# Fitting a helical minibinder to an ORF6C domain

The target is an ORF6C domain-containing protein, possibly represented here by a single domain. Its binding site is mostly helical, with a short loop at one end, and a 67-residue minibinder lies against it using two helices.

Target sequence: MSNLLVQNQGDVYSFLEHSFKRQQEQGAAMQVMLSQMKKVEANVLETAAKVEVLAKEIRDENRLLPSEIDELFQATVTRSIELTKMTPGVEEAQFTKFVGKYRKMIWRKMNRHFGVSKYIHIKRIDFEKAVEFAKSFDPKEYI

Starting binder: SSEAEEELLLALIIEEFHQELRERLEEIEEEDEDSDESDDDFNEKMFKVMDEIWNDVVKEYFRSRSS

Modelled complex:
Amino acid sequence: MSNLLVQNQGDVYSFLEHSFKRQQEQGAAMQVMLSQMKKVEANVLETAAKVEVLAKEIRDENRLLPSEIDELFQATVTRSIELTKMTPGVEEAQFTKFVGKYRKMIWRKMNRHFGVSKYIHIKRIDFEKAVEFAKSFDPKEYI
Amino acid sequence: SSEAEEELLLALIIEEFHQELRERLEEIEEEDEDSDESDDDFNEKMFKVMDEIWNDVVKEYFRSRSS
Repeated sequence: MSNLLVQNQGDVYSFLEHSFKRQQEQGAAMQVMLSQMKKVEANVLETAAKVEVLAKEIRDENRLLPSEIDELFQATVTRSIELTKMTPGVEEAQFTKFVGKYRKMIWRKMNRHFGVSKYIHIKRIDFEKAVEFAKSFDPKEYI
Repeated sequence: SSEAEEELLLALIIEEFHQELRERLEEIEEEDEDSDESDDDFNEKMFKVMDEIWNDVVKEYFRSRSS
């Protein structure tokens, strides 16, 4: 009888001790998890900043080179002169005015075609297509 | 005049137009970076500059031919 009571109390104390130890281990694990979550948050913020810097650098490298801009503008001027010469009823005094009108039309339609709002947003990968667009521009397709 | 002379003259006009345009476009690009200017305002400045330079170059050509 007394040995059973002593053993039964020992089992209760052993259970409580294991319960407290498990509770301490869970608390330590929670602290580790909180520390890891703070590290992850810091890494995410740092990574976001690095991604923004890289995105800016990629955008700057994707801009048309000065020589590509020059060639594109030359193509648009040349084409606008050609179209003006092909336009019936353009008198010599009106020549400059019509060249300007075709030049504006080409640029507005080019920006729309390449999905940009400004010429500086035309990408280098689109350069040859943009030059071809200007050289082959036909105002009859856009009336 | 001849077709070859007209082509040479147009090439000279285009080259001079191009040289002046490059400098003014760089100025417009720098101003756009420093301001909250709309895309429509940027394009209108570009077109205005292109027209001004073209007219100036063409006027210079006519002056050169008449003297």

All structures and binding effects are computed estimates, untested by experiment. Each mutant is compared with the template, the best design so far. Substitutions are always in the binder, and residues discussed with numbers of 63 or higher are the target's.

## Around the target's Trp107 and Tyr119

Would dropping the mutant with glutamate 44 to aspartate and phenylalanine 47 to methionine mean missing a better binder? No, predicted binding falls sharply. On the template's second helix, Glu44 forms a salt bridge with the target's Arg108, while Phe47 rests against Lys104, Trp107 and Arg108. The mutant cannot be placed reliably, and either the shorter acid or the missing ring could be responsible.

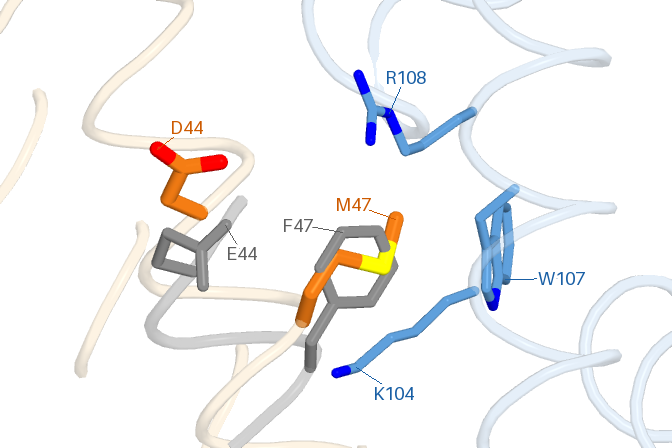
Phenylalanine 47 to methionine and glutamate 44 to aspartate near Lys104, Trp107 and Arg108, with old side chains gray, new ones orange and target residues blue. The close-ups each come from a single predicted structure, whose polar contacts are dashed; a bond that most other predictions lack is treated as absent in the text.

Up, down or flat: binding after glutamate 6 to isoleucine and phenylalanine 42 to valine? Far down, by prediction. Glu6, on the first helix, only grazes the target's Lys85, whereas Phe42, on the second, contacts Lys118, Tyr119 and Ile120. No dependable complex emerges. Shrinking the ring is the likelier cause, though it is not tested alone.

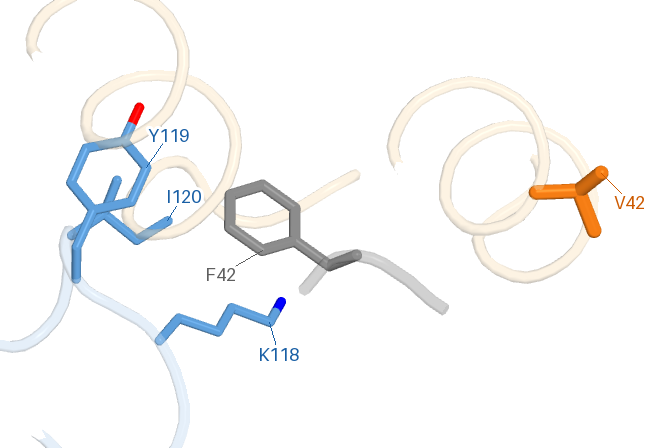
Phenylalanine 42 to valine near Lys118, Tyr119 and Ile120, with the mutant laid onto the template's pose.

Phenylalanine 17 to tyrosine with phenylalanine 47 to serine: keep or toss? Toss; modeled binding is much worse. The template's Phe17, on the first helix, touches the target's Val77. The mutant's placement is uncertain, but serine is probably too small to cover Trp107 and its basic neighbors as Phe47 does.

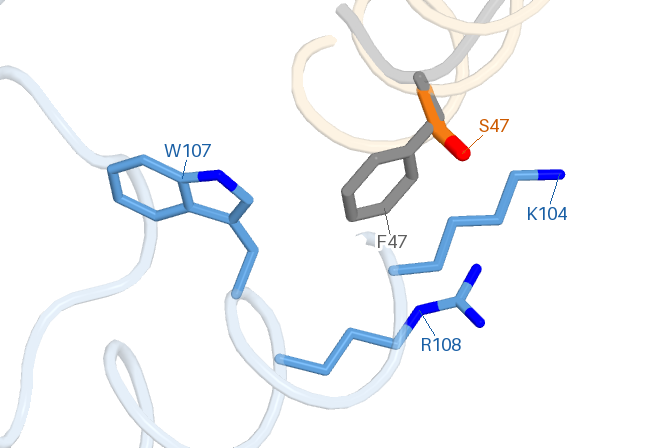
Phenylalanine 47 to serine near Lys104, Trp107 and Arg108, with the mutant laid onto the template's pose.

## Across the face bearing Phe73 and Val77

If we skip tryptophan 54 to phenylalanine, do we miss a better binder? Yes, predicted binding improves greatly, and this becomes the template. On the second helix, Phe54 keeps tryptophan's contacts with the target's Val77, Ile81, Thr96 and Val99 and adds Phe95. The binder's Leu10 now reaches Lys85 and its Val58 reaches Phe95, although Asp51 loses a salt bridge to Lys104. The smaller ring seems to let both helices settle against this largely nonpolar patch.

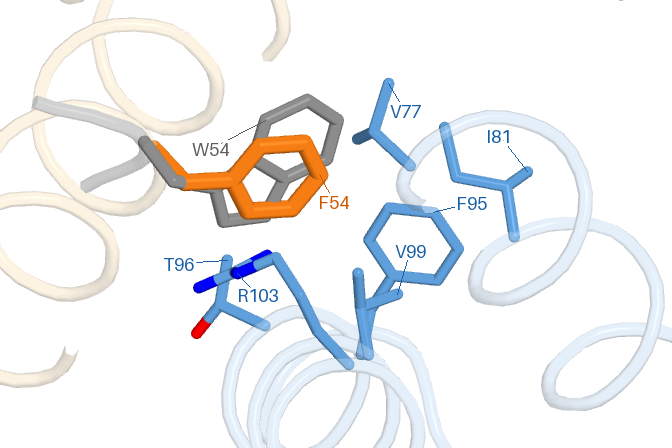
Tryptophan 54 to phenylalanine among Val77, Ile81, Phe95, Thr96, Val99 and Arg103.

Does binding rise, fall or hold after phenylalanine 17 to tyrosine alone? It holds in the model, so the template stays. Both rings lie against the target's Val77. The tolerated hydroxyl points to Ser47 as the earlier problem, although the template has since changed.

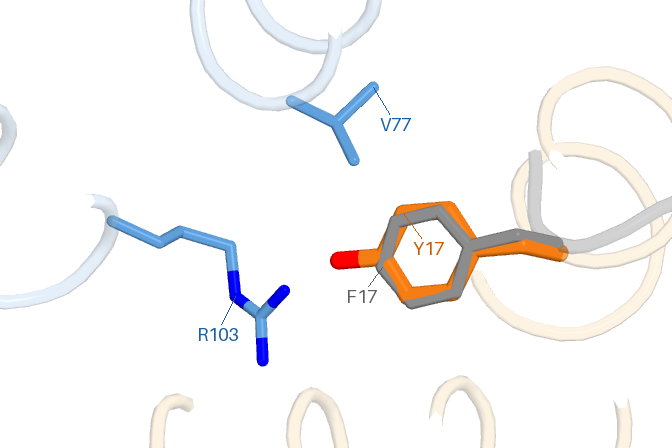
Phenylalanine 17 to tyrosine near Val77 and Arg103.

Keep or toss aspartate 32 to alanine with methionine 50 to glutamine? Keep; predicted binding improves, and both enter the template. Ala32, at the end of the first helix, gives up a salt bridge to the target's Lys118. On the second helix, Gln50 retains methionine's packing against Phe73 and Arg103 and adds a hydrogen bond to Arg103. An amide plausibly suits this border between nonpolar and charged surface, but the credit belongs to the pair.

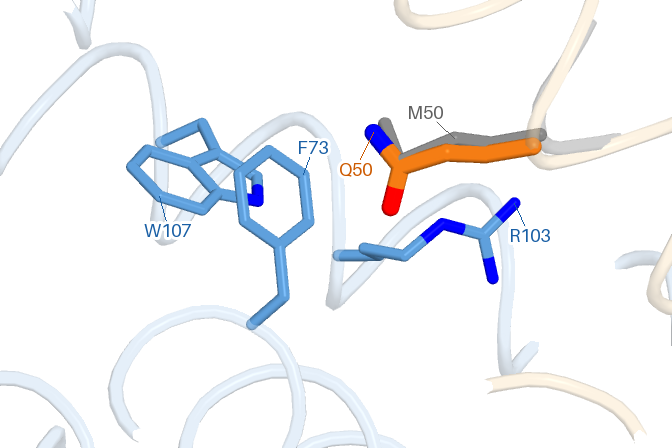
Methionine 50 to glutamine near Phe73, Arg103 and Trp107.

Would leaving out methionine 46 to phenylalanine cost us a better binder? No, computed binding declines. Either side chain reaches from the second helix to the target's Phe73, Trp107 and Tyr119. However, the binder's Gln50 loses contact with Phe73, even as His18 gains a hydrogen bond to Asp70. A rigid ring may crowd a space that flexible methionine fits.

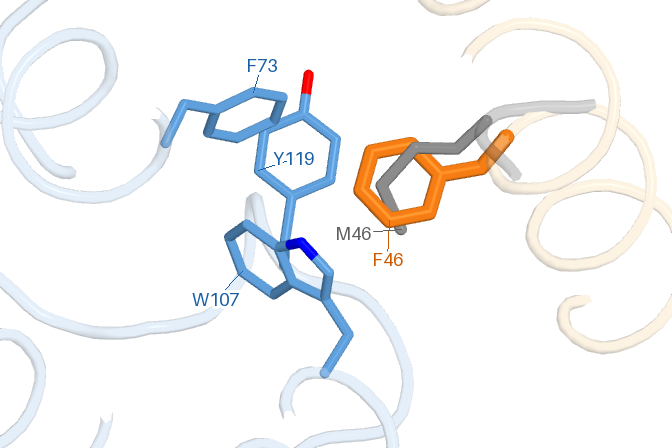
Methionine 46 to phenylalanine among Phe73, Trp107 and Tyr119.

Up, down or flat after phenylalanine 17 to isoleucine? Steeply down, the model predicts. Isoleucine scarcely reaches the target's Val77, which phenylalanine and tyrosine both cover. Being hydrophobic is apparently insufficient without a ring's reach.

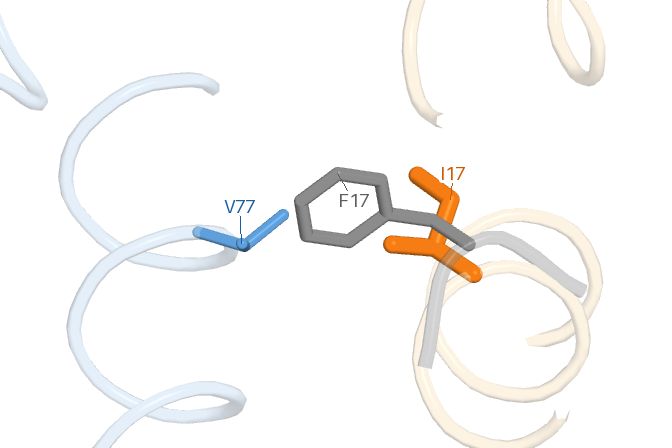
Phenylalanine 17 to isoleucine beside Val77.

Glutamate 6 to aspartate with leucine 21 to glycine: keep or toss? Toss; expected binding is far worse. Asp6 gains a salt bridge to the target's Lys85, but Gly21 abandons leucine's contact with Phe73. The first helix also rearranges its contacts, with Leu10 trading Ile81 and Lys85 for Val77, and Ile14 leaving Thr78. Glycine, which lacks a side chain and destabilizes helices, is the likelier culprit.

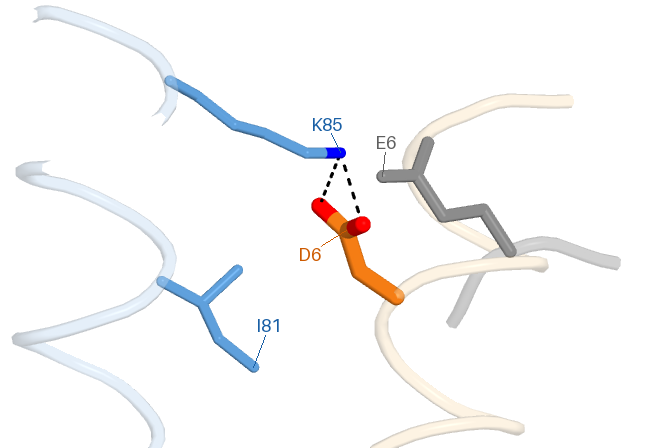
Glutamate 6 to aspartate near Ile81 and Lys85, with the template laid onto the mutant's pose.

Do we miss a better binder by dropping phenylalanine 42 to tyrosine with phenylalanine 54 to tyrosine? No, predicted binding weakens. Tyr42 loses the target's Ile120. Tyr54 keeps Val77 but exchanges Ile81, Phe95, Thr96 and Val99 for Arg103, while the binder's Leu10 and Ile14 also shed contacts. Hydroxyls may be awkward on these nonpolar surfaces, but their separate effects are unresolved.

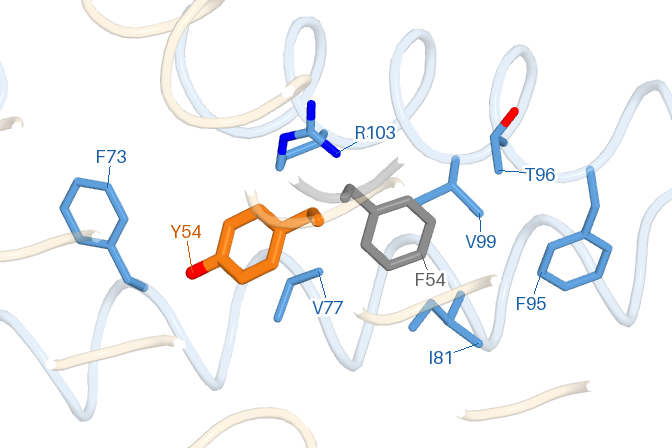
Phenylalanine 54 to tyrosine with Phe73, Val77, Ile81, Phe95, Thr96, Val99 and Arg103.

## At the two ends of the site

Which way does binding go after glutamate 29 to isoleucine? Far down, in the prediction. Late in the first helix, Glu29 hydrogen-bonds to the target's Tyr119 and leans on Tyr119 and Ile120. Isoleucine keeps only Ile120. Elsewhere, Glu44 gains a salt bridge to Lys104, but Met46, Gln50 and Val58 lose packing against Trp107, Arg103 and Phe95, respectively. The branched, nonpolar side chain may disturb how the whole binder sits.

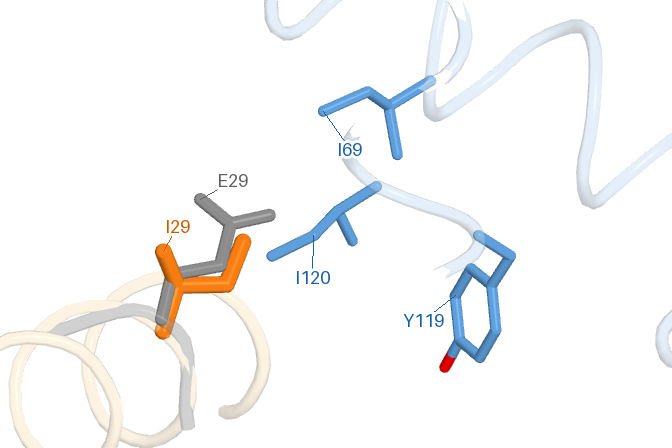
Glutamate 29 to isoleucine near Ile69, Tyr119 and Ile120.

Keep or toss asparagine 55 to threonine with phenylalanine 62 to asparagine? Either; modeled binding is about the same, and the template stands. Position 55 only brushes the target's Thr96 in both designs. Asn62 largely withdraws from Glu92, and the binder's Val58 leaves Phe95, suggesting that this end of the second helix contributes little.

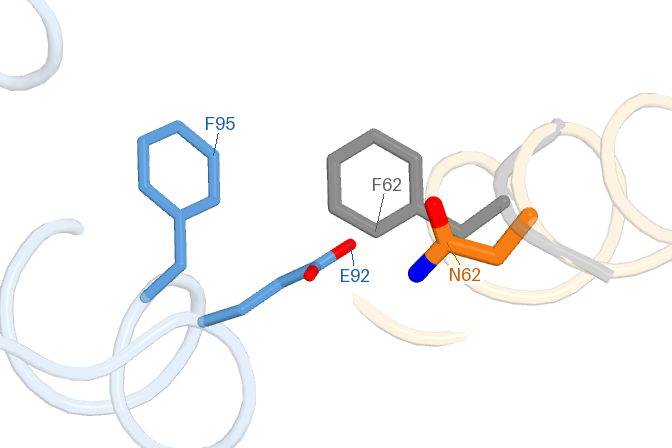
Phenylalanine 62 to asparagine near Glu92 and Phe95.

Would passing over glutamate 29 to asparagine with phenylalanine 54 to tyrosine mean missing a better binder? No, predicted binding is about level. Asn29 preserves the hydrogen bond to the target's Tyr119 without the packing. Tyr54 again turns toward Arg103, and Ile14 again loses Thr78 and Ile81. New contacts may compensate: Leu10 with Thr78, Val58 with Ile81, and a hydrogen bond from Gln50 to Trp107. Tyrosine can therefore be accommodated at 54, at least in this pairing.

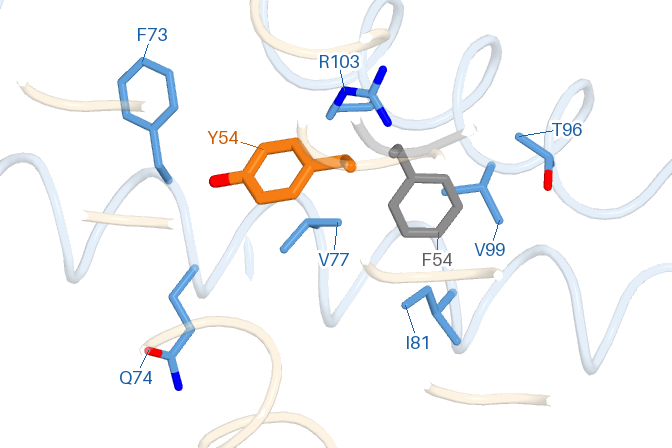
Phenylalanine 54 to tyrosine with Phe73, Gln74, Val77, Ile81, Thr96, Val99 and Arg103.

Up, down or flat after asparagine 43 to isoleucine? Down by a wide margin, as computed. Asn43, early in the second helix, hydrogen-bonds to the backbone of the target's Ser117. Isoleucine's side chain cannot, and no reliable binding arrangement appears. That bond probably helps anchor the binder to the loop.

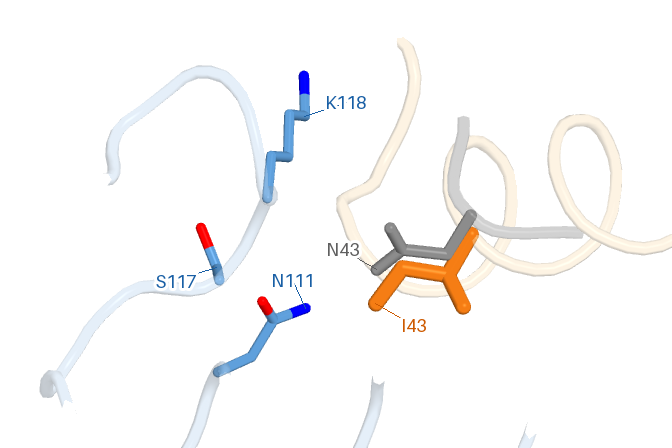
Asparagine 43 to isoleucine near Asn111, Ser117 and Lys118.

Phenylalanine 42 to methionine with aspartate 51 to threonine: keep or toss? Toss; predicted binding deteriorates greatly. The pair removes both the ring beside the target's Tyr119 and a second-helix charge that pairs with Arg103. The mutant has no trustworthy placement, and either loss could explain it.

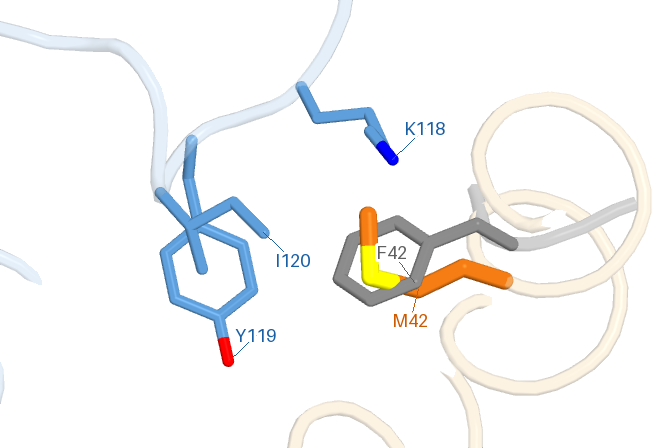
Phenylalanine 42 to methionine near Lys118, Tyr119 and Ile120, with the mutant laid onto the template's pose.

## Along the first helix and across to Trp107

If we drop histidine 18 to valine with glutamate 23 to proline, do we miss a better binder? Yes, modeled binding improves, and both join the template. Val18 keeps histidine's contact with the target's Asp70 and adds Gln74, perhaps because it fits more snugly. Neither residue at 23 touches the target consistently. Proline can bend a helix, so it might act indirectly, and neither substitution earns sole credit.

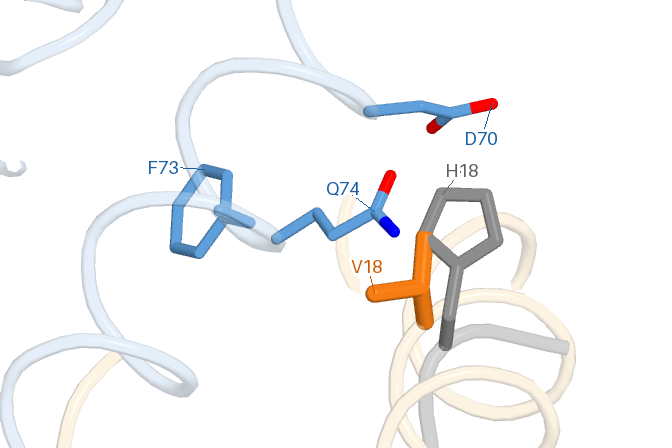
Histidine 18 to valine near Asp70, Phe73 and Gln74.

Is binding up, down or flat after leucine 10 to tryptophan? Flat by prediction, so leucine stays. Tryptophan keeps the target's Ile81 and Lys85 and reaches Phe95, but the binder's Phe54 loses Phe95 and Phe62 loses Glu92. The extra bulk appears to trade one contact for others.

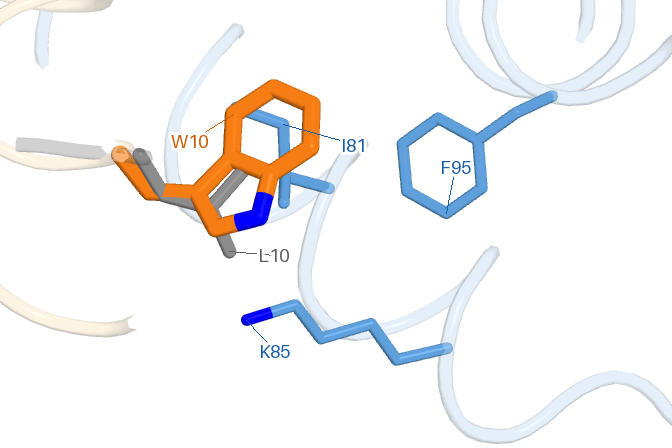
Leucine 10 to tryptophan near Ile81, Lys85 and Phe95.

Keep or toss phenylalanine 17 to tyrosine with phenylalanine 47 to tyrosine? Either; expected binding hardly changes, and neither is carried forward. Tyr17 still covers the target's Val77. Tyr47 retains only Lys104, while the binder's Gln50 gains a hydrogen bond to Trp107. Set beside the methionine and serine mutants, this suggests that a ring at 47 matters more than its exact contacts.

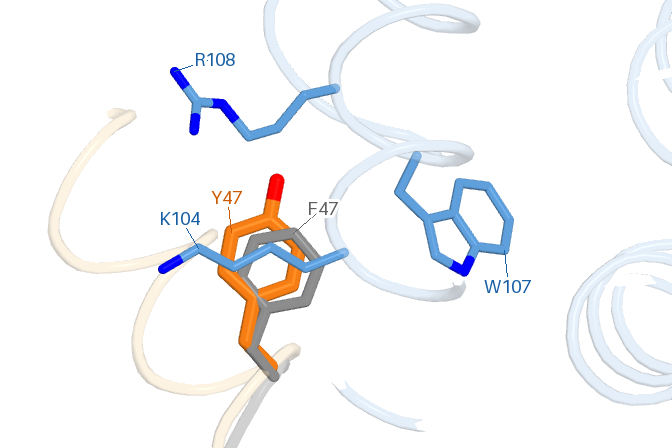
Phenylalanine 47 to tyrosine near Lys104, Trp107 and Arg108.

Would omitting glutamate 29 to lysine mean missing a better binder? No, it is predicted to bind about as well, and glutamate stays. Lysine keeps the target's Ile120, loses the hydrogen bond to Tyr119 and brings a positive charge near Arg63. Losing that bond therefore cannot alone explain the isoleucine result. Polarity or shape may matter more, but the contacts do not settle it.

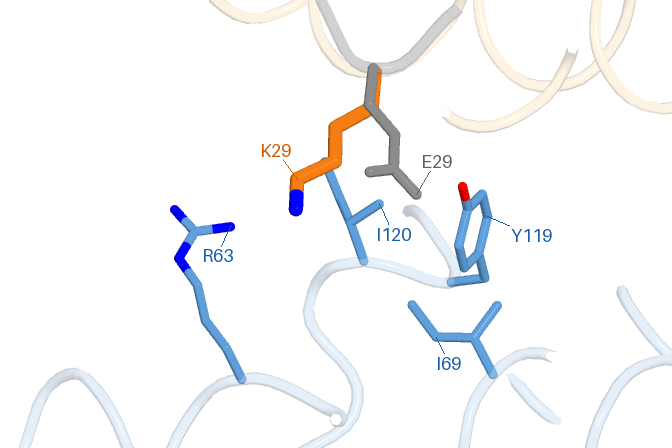
Glutamate 29 to lysine near Arg63, Ile69, Tyr119 and Ile120.

## The whole interface

The best design carries histidine 18 to valine, glutamate 23 to proline, aspartate 32 to alanine, methionine 50 to glutamine and tryptophan 54 to phenylalanine. Its interface is modeled with confidence, and its predicted binding is far better than the starting binder's.

Final binder: SSEAEEELLLALIIEEFVQELRPRLEEIEEEAEDSDESDDDFNEKMFKVQDEIFNDVVKEYFRSRSS

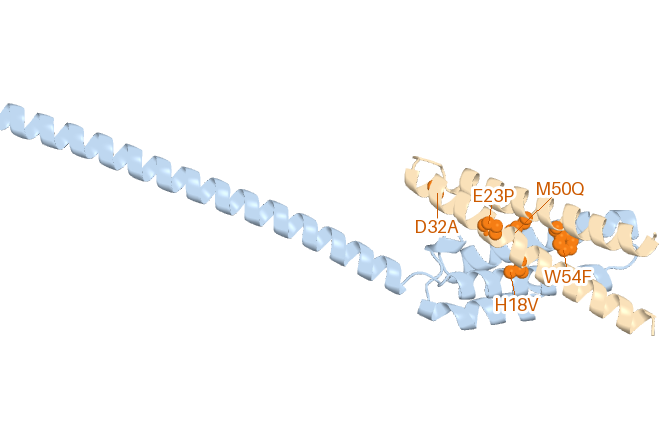
The final complex, with the target pale blue, the binder pale orange and side chains that differ from the start as orange spheres.

The predictions favor well-fitted nonpolar side chains along the target's helices. The clearest gain is phenylalanine at binder position 54, against Val77, Ile81 and Phe95. Position 17 favors an aromatic ring over Val77, and 46 favors flexible methionine among Phe73, Trp107 and Tyr119. Paired substitutions give less certain support to phenylalanine at 42, a ring at 47, leucine at 21 and valine at 18.

Around that core, the predictions favor polar partners: the binder's Asn43 for the Ser117 backbone, a polar residue of either charge or none at 29, and probably Gln50 beside Arg103. The final model also retains salt bridges from the binder's Arg22, Asp39 and Asp51 to Asp70, Lys118 and Arg103, respectively, though none is tested alone. Positions 10, 55 and 62 appear more forgiving.

The models argue against isoleucine at 17, 29 or 43, bulky rings such as phenylalanine at 46 or tryptophan at 54, and probably glycine at 21 or the removal of the rings at 42 and 47.